# A minibinder against an Acinetobacter Tox-PL domain-containing protein

Our target is the Tox-PL domain-containing protein from Acinetobacter sp. Root1280.

Target sequence: MRPTTDPLIAASVLRLEQQIRIFNPTYRYNVVVPAGQPTHSMRDVFFLQSELNRVRSPSPAGSIRNVNPTGSNYNCVGCAIGTDYTLAGRPTSALPSNRATPISYLENLYGRSFSYPVNNISFITNRMQQAGNGSRGIVYGSRGQNTIGHVFNVVNQNGTIRFLDGQTGGQAQFAGYIYFQLLRTN

Starting binder: MEKKKYYVLILDPETRIAVDMVNIEVDVEGSLEGSLEERRAGFKRLVLAAVKKHFKEPEKFRILLFEKDDKFSARLIHKETGEVYDLVVEEA

Here is the predicted structure of the unmutated complex.
């Protein structure tokens, strides 16, 4: 018996993928289907609905501890976005990734540019202090030309500047970076 | 009276990474807005203010101003030691 492509299934898959991207803009549902086979079935709809339910779930016990529930080491851009959305009152989890996302994606998403590189995190702290309560940003830390860098979040919470890493679920670490750049998210 | 806020970044000339940052506020007349000539004058004012604010003996620095690709920069050269810094400006 040959699987059939139902137009309602195809529409549901597209709609669910778009809904997931509201919370995880880097999400792409890639299914390679042999020629002459239906593109999708109800299994894809159930899978995507499960993924959507997962990204809508609030973080238990705190703001960012469940941003990266799968523990992926390649999704730091997605974790930075998920953390920023969570800090803005839209609790979000990042999905796993097996490849790094360029930081230019963040510039396009937020419509702003990363700042001039500084050699000390304290200059980022100063910028966030000047921006005032409720300001948020994403920090890029470079490890040099031959090494993958990292992104994490910064927020001004009533005058206290906090650096948060949604990939680890804790405080961001600053050791090992040659320079930092700030992208304001609000 | 509206104010504009700028960061004057003091760069290591070899790495071009900022090693210091000076916060400067100016009125709208001293901002980096307007014609090229107005922006050039504003840039010069920002550099002079930052050097005065940041360095204990600002008179010991020779200041060179540069313009390339519609962007301004400066170079400070210490008259006695030859120590060099490059300066660029970002709006806050």
């Amino acid at each position: 018996m040959r699987p059939t492509t139902d137009p309602l299934i195809a529409a549901s898959v597209l709609r669910l993928e778009q809904q997931i991207r509201i919370f995880n803009p880097t999400y792409r549902y890639n299914v390679v289907v042999p020629a002459g086979q239906p593109t999708h079935s109800m299994r894809d709809v159930f899978f995507l609905q499960s993924e959507l339910n997962r990204v809508r779930s609030p973080s238990p016990a705190g703001s960012i501890r469940n941003v990266n529930p799968t523990g992926s080491n390649y999704n730091c851009v997605g974790c930075a976005i998920g953390t920023d959305y969570t800090l803005a009152g839209r609790p979000t989890s990042a999905l796993p990734s097996n490849r790094a996302t360029p930081i230019s994606y963040l510039e396009n998403l937020y419509g702003r540019s990363f700042s001039y590189p500084v050699n000390n995190i304290s200059f980022i702290t100063n910028r966030m202090q000047q921006a005032g309560n409720g300001s948020r940003g994403i920090v890029y830390g470079s490890r040099g030309q031959n090494t993958i860098g990292h992104v994490f979040n910064v927020v001004n919470q009533n005058g206290t500047i906090r650096f948060l890493d949604g990939q680890t679920g804790g405080q961001a670490q600053f050791a090992g970076y040659i320079y930092f750049q700030l992208l304001r998210t609000n | 009276m509206e104010k504009k806020k700028y960061y004057v970044l003091i760069l290591d000339p070899e790495t071009r990474i900022a090693v210091d940052m000076v916060n400067i506020e100016v009125d709208v007349e001293g901002s980096l807005e307007g014609s090229l000539e107005e922006r050039r004058a504003g840039f010069k004012r920002l550099v002079l203010a930052a050097v005065k604010k940041h360095f204990k003996e600002p008179e010991k620095f020779r200041i060179l101003l540069f313009e390339k690709d519609d962007k301004f920069s400066a170079r400070l050269i210490h008259k006695e030691t030859g120590e060099v810094y490059d300066l660029v400006v970002e709006e806050a």

Every structure and every change in binding here comes from computation, and none from measurement.

## The target's helix and neighboring loop

Our first trial makes two mutations in the binder, K5→I on strand 1 and N23→Q on strand 2, and the pair comes out ahead in the prediction. K5 only grazes the target's helix at Q130, whereas isoleucine settles against it. Q23 gives up the hydrogen bond from N23 to the target's N126, and the binder's M21 loses touch with N126 too. Better nonpolar contact may outweigh those losses, though we cannot divide the credit. This design becomes the parent, our running best.

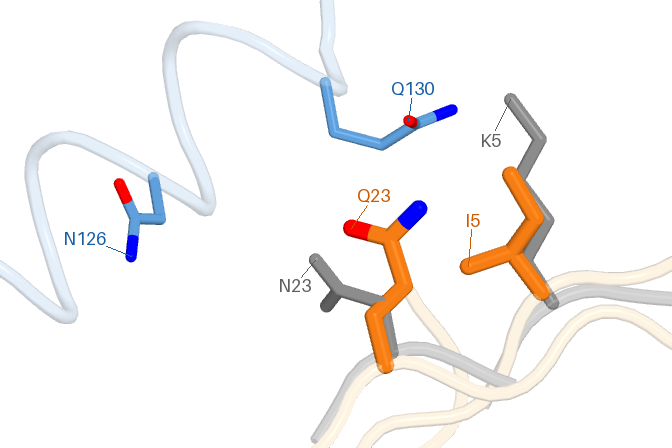
K5→I and N23→Q near the target's N126 and Q130, with old side chains in gray, new ones in orange and target residues in blue. Only one of the repeated predictions is pictured each time, with dashes for its possible hydrogen bonds; the text counts only contacts that most of the models share.

Next comes E90→L, on strand 5, which is computed to be strongly unfavorable. The glutamate lies against the target's S115 and Y116, hydrogen-bonds to the Y116 backbone and forms a salt bridge with R127. Leucine can make neither polar interaction, which probably explains why the variant finds no reliable placement. We keep the parent.

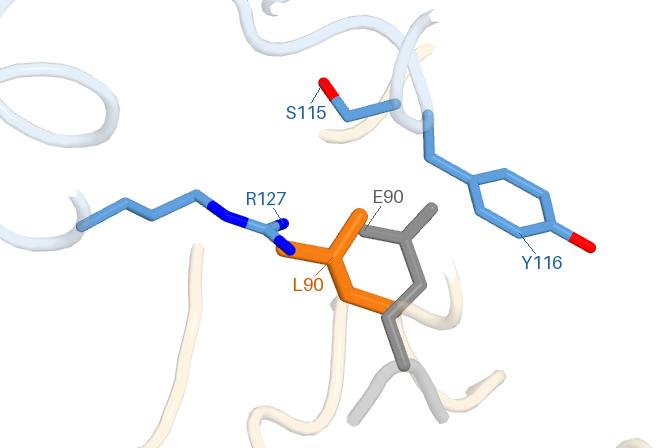
E90→L, laid onto the parent's pose, with the target's S115, Y116 and R127.

With R16→K and M21→K, both on strand 2, the design falls far behind in the prediction, and its position on the target becomes uncertain. In the parent, R16 just brushes the target's P117, while M21 rests on F123 and R127. I suspect the lysine at 21, which puts a positive charge beside an aromatic ring and an arginine, but the trial does not isolate it.

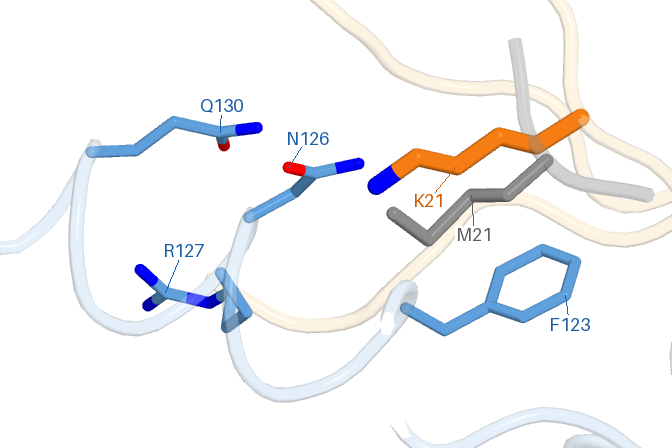
M21→K beside the target's F123, N126, R127 and Q130.

A single mutation on the same strand, I17→F, is computed to be very unfavorable. Isoleucine fits against the target's V118, N119 and Y179. Phenylalanine keeps Y179 but trades the other two for P117 and I178, and the binder's A18 picks up the target's Y116. There is still plenty of contact, so the likely trouble is shape: a flat ring sits differently from a compact, branched side chain.

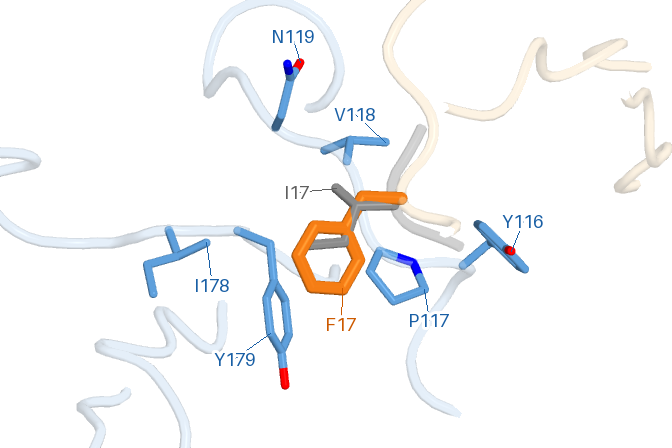
I17→F among the target's Y116, P117, V118, N119, I178 and Y179.

Now take I5→S with E90→H. The prediction puts this pair well behind, with no dependable binding mode. Serine offers the target's Q130 less surface than isoleucine does, and histidine lacks the negative charge that pairs with R127. Having seen position 90 changed alone, we can infer that losing the glutamate may be enough.

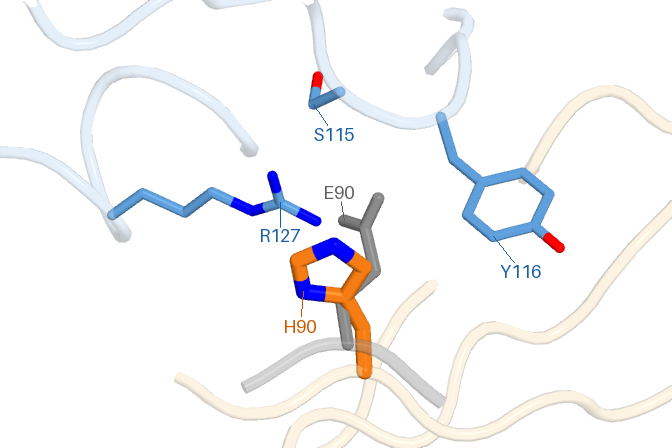
E90→H with the target's S115, Y116 and R127.

## A binder loop and the central strands

D27→E leaves the prediction essentially unchanged. Neither acid makes lasting contact with the target from this binder loop, and the charge stays the same. The parent stays as it is.

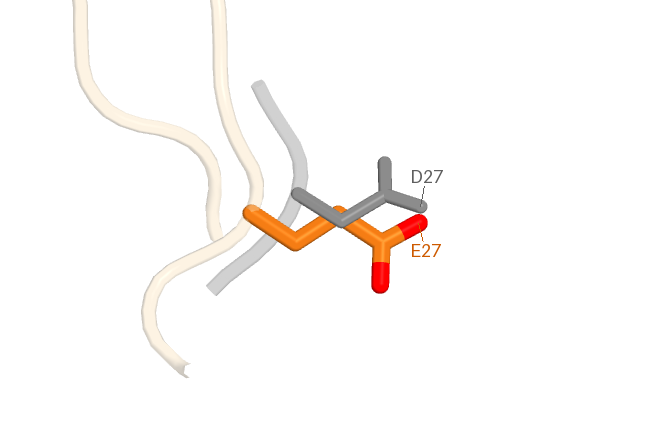
D27→E, with no target residue close enough to be drawn.

The combination of I5→F and A18→N is computed to be heavily unfavorable, and the complex no longer takes a trustworthy shape. Consider what A18 does in the parent: its backbone hydrogen-bonds to the backbone of the target's P117 and N119, and it nestles against V118. Chains this close leave little room, so asparagine may crowd the pairing. The new ring at position 5, which faces the target's Q130, could also contribute.

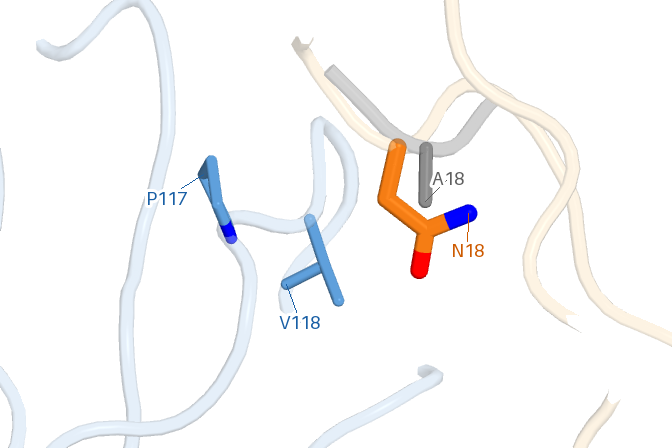
A18→N next to the target's P117 and V118.

D20→F, on strand 2, and E91→R, on strand 5, together come out behind in the prediction. Position 20 only skims the target's F123 with either side chain. E91 has a backbone hydrogen bond with the target's R127, which dwindles to a glancing contact with arginine, although the binder's Q23 gains a hydrogen bond to Q130. Removing two acids and adding a base may make the binder less welcoming to R127.

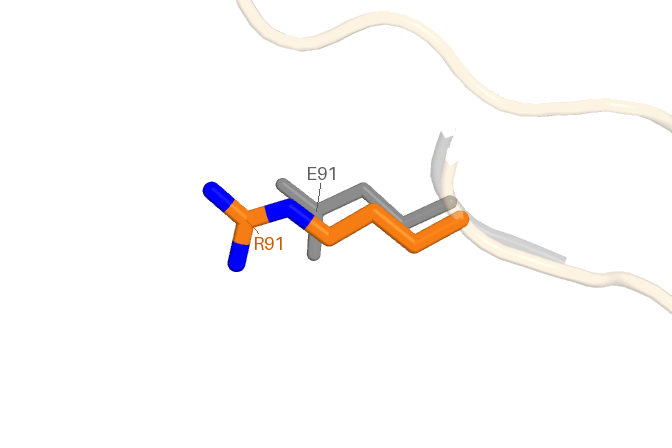
E91→R, with no target residue near enough to be shown.

For I17→D with E90→K, the computed effect is severely unfavorable. Aspartate brings a charge to the largely nonpolar patch around the target's V118 and Y179, and lysine replaces the acidic partner of R127 with a like charge. Either could explain why no convincing pose emerges.

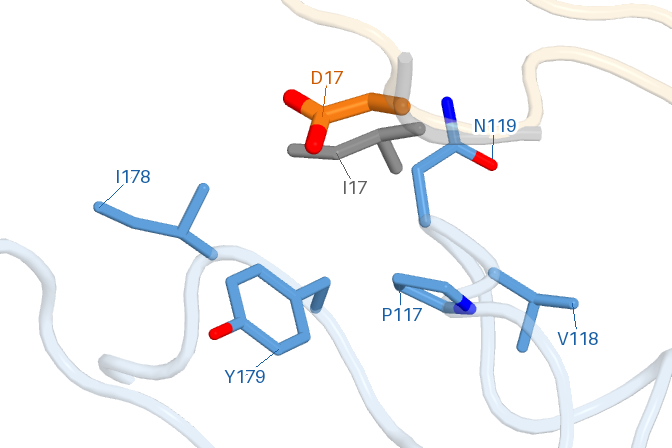
I17→D, laid onto the parent's pose, with the target's P117, V118, N119, I178 and Y179.

## Side chains facing R127 and Q130

On strand 1, I5→V and Y7→T leave the design far behind in the prediction, without a settled placement. In the parent, I5 meets the target's Q130 and Y7 leans on R127. An aromatic ring gives arginine a broad surface that threonine cannot match. That seems a bigger loss than trimming isoleucine to valine, but both change at once.

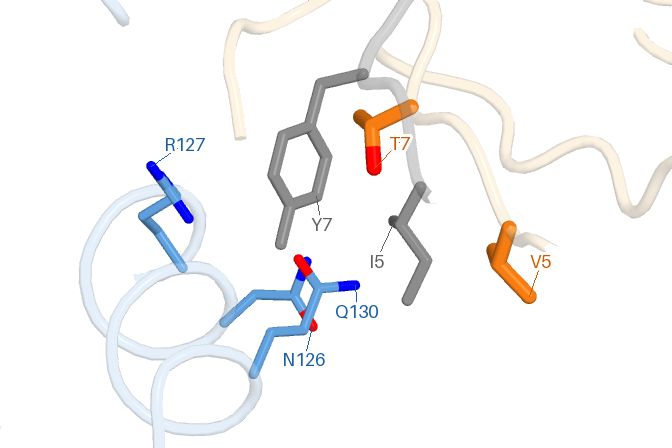
Y7→T and I5→V facing the target's N126, R127 and Q130.

A18→G with M21→I is also computed to be strongly unfavorable. Glycine retains the backbone hydrogen bonds to the target's P117 and N119 but loses V118. Isoleucine keeps F123 but no longer reaches R127, and the binder's L9 comes away from the target's Y116. Backbone pairing, it seems, is not enough without the side chains that fill in around it.

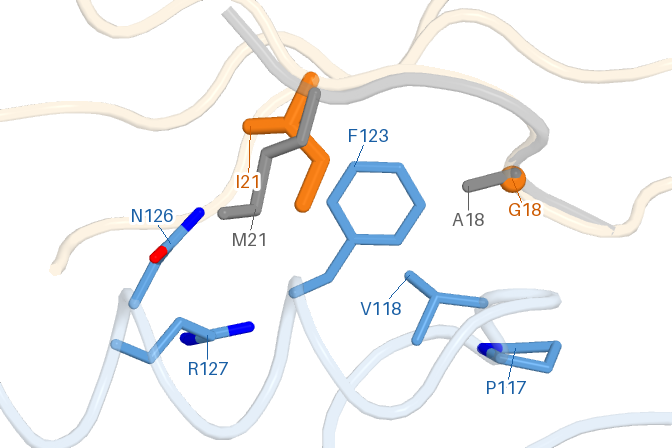
A18→G and M21→I with the target's P117, V118, F123, N126 and R127.

When I5→T is combined with E90→S, the variant comes out a long way behind in the prediction, and its pose is unreliable. Threonine makes the surface facing the target's Q130 smaller and more polar. Serine can hydrogen-bond, but it is short and has no charge to offer R127. Every replacement of E90 so far removes the negative charge, a plausible common cause. Our parent is still the design from the first trial.

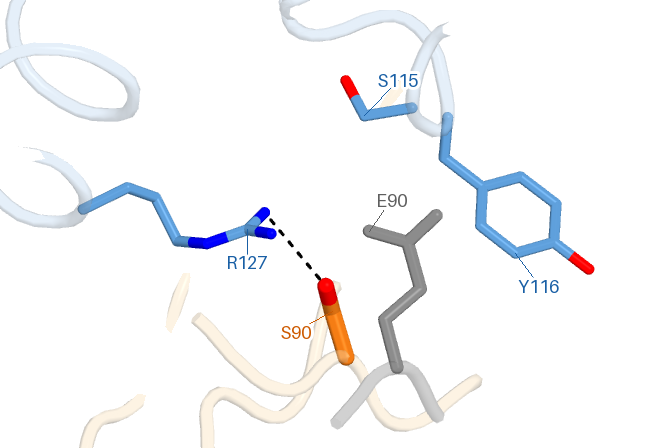
E90→S near the target's S115, Y116 and R127.

## Around the target's N119 and Y116

V19→Y, on strand 2, is computed to be favorable. Valine and tyrosine alike make only light contact with the target's N119 and F123, so direct contacts do not explain the gain. Next door, the binder's A18 now meets the target's Y116, which may reflect a small shift of the strand. We carry Y19 forward in the new parent.

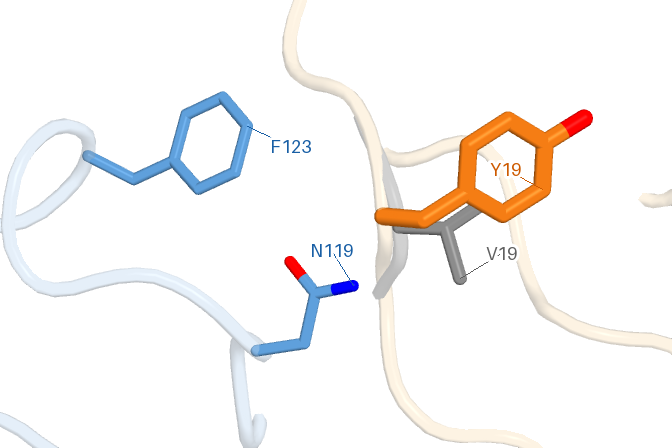
V19→Y beside the target's N119 and F123.

The next trial pairs L11→P, on strand 1, with A50→G, in helix 1, and comes out ahead in the prediction. Proline lies against the target's Y116, as leucine does, and position 50 has no stable target contact either way. The binder's L9 loses Y116, and E91 loses its backbone hydrogen bond with R127. Proline rings often sit well on aromatic rings, but these contacts do not account for the improvement, and neither mutation is tested alone. Both join the parent.

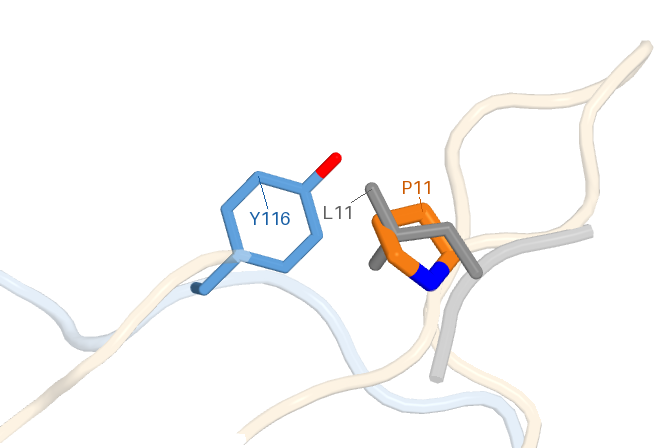
L11→P against the target's Y116.

Y7→Q with P11→L is computed to be very unfavorable. Glutamine stays against the target's R127 and adds hydrogen bonds to it and to N126, while leucine keeps Y116 and the binder's L9 regains it. But strand 2 loses ground: I17 parts from the target's P117, A18 from Y116 and M21 from R127. Since earlier parents tolerate L11, I lean toward the missing tyrosine ring as the main cause. New hydrogen bonds need not make up for a poorer fit nearby, and the parent stands.

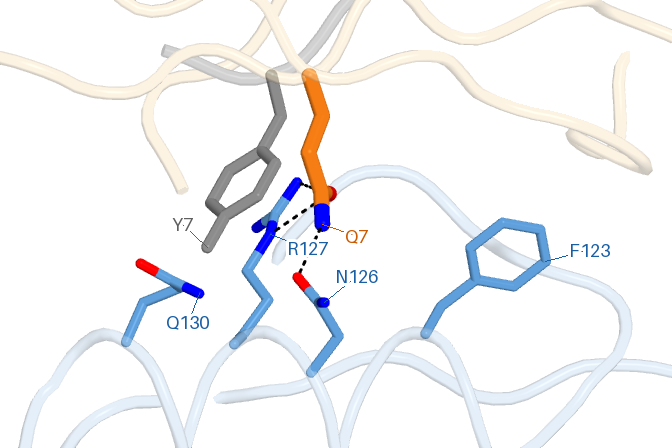
Y7→Q with the target's F123, N126, R127 and Q130.

## What this target wants from a binder

The best design carries K5→I, L11→P, V19→Y, N23→Q and A50→G. It comes out far ahead of the starting binder in the prediction, with a confidently modelled interface.

Final binder: MEKKIYYVLIPDPETRIAYDMVQIEVDVEGSLEGSLEERRAGFKRLVLAGVKKHFKEPEKFRILLFEKDDKFSARLIHKETGEVYDLVVEEA

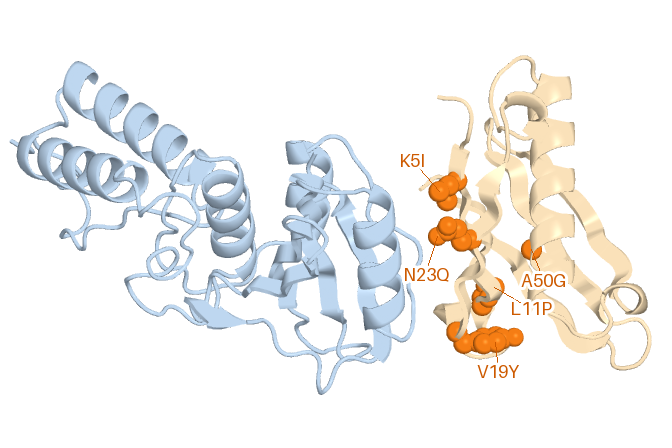
The whole final complex, with the target in pale blue, the binder in pale orange and the side chains that differ from the start as orange spheres.

The predictions favor a binder that bridges the target's S115–N119 loop and the helix beside it. Glutamate at binder position 90 does just that, reaching both the Y116 backbone and R127. Along the loop, they favor backbone hydrogen bonds from positions 16 and 18, a small alanine at 18, and a branched, nonpolar isoleucine at 17 against V118 and Y179. The binder's P11 and V88 flank the target's Y116, and tyrosine is preferred to valine at 19, for reasons that remain unclear.

Along the helix, the favored design has tyrosine at 7 against R127, a long, flexible methionine at 21 across F123 and R127, and isoleucine at 5 and glutamine at 23 meeting Q130. These choices, like A18 and P11, rest on paired mutations, so hold them more loosely.

The clearest things to avoid are losing the acid at 90 and putting phenylalanine at 17. More tentatively, the predictions disfavor positive charge near R127, giving up the ring at 7, and making position 18 either larger or smaller.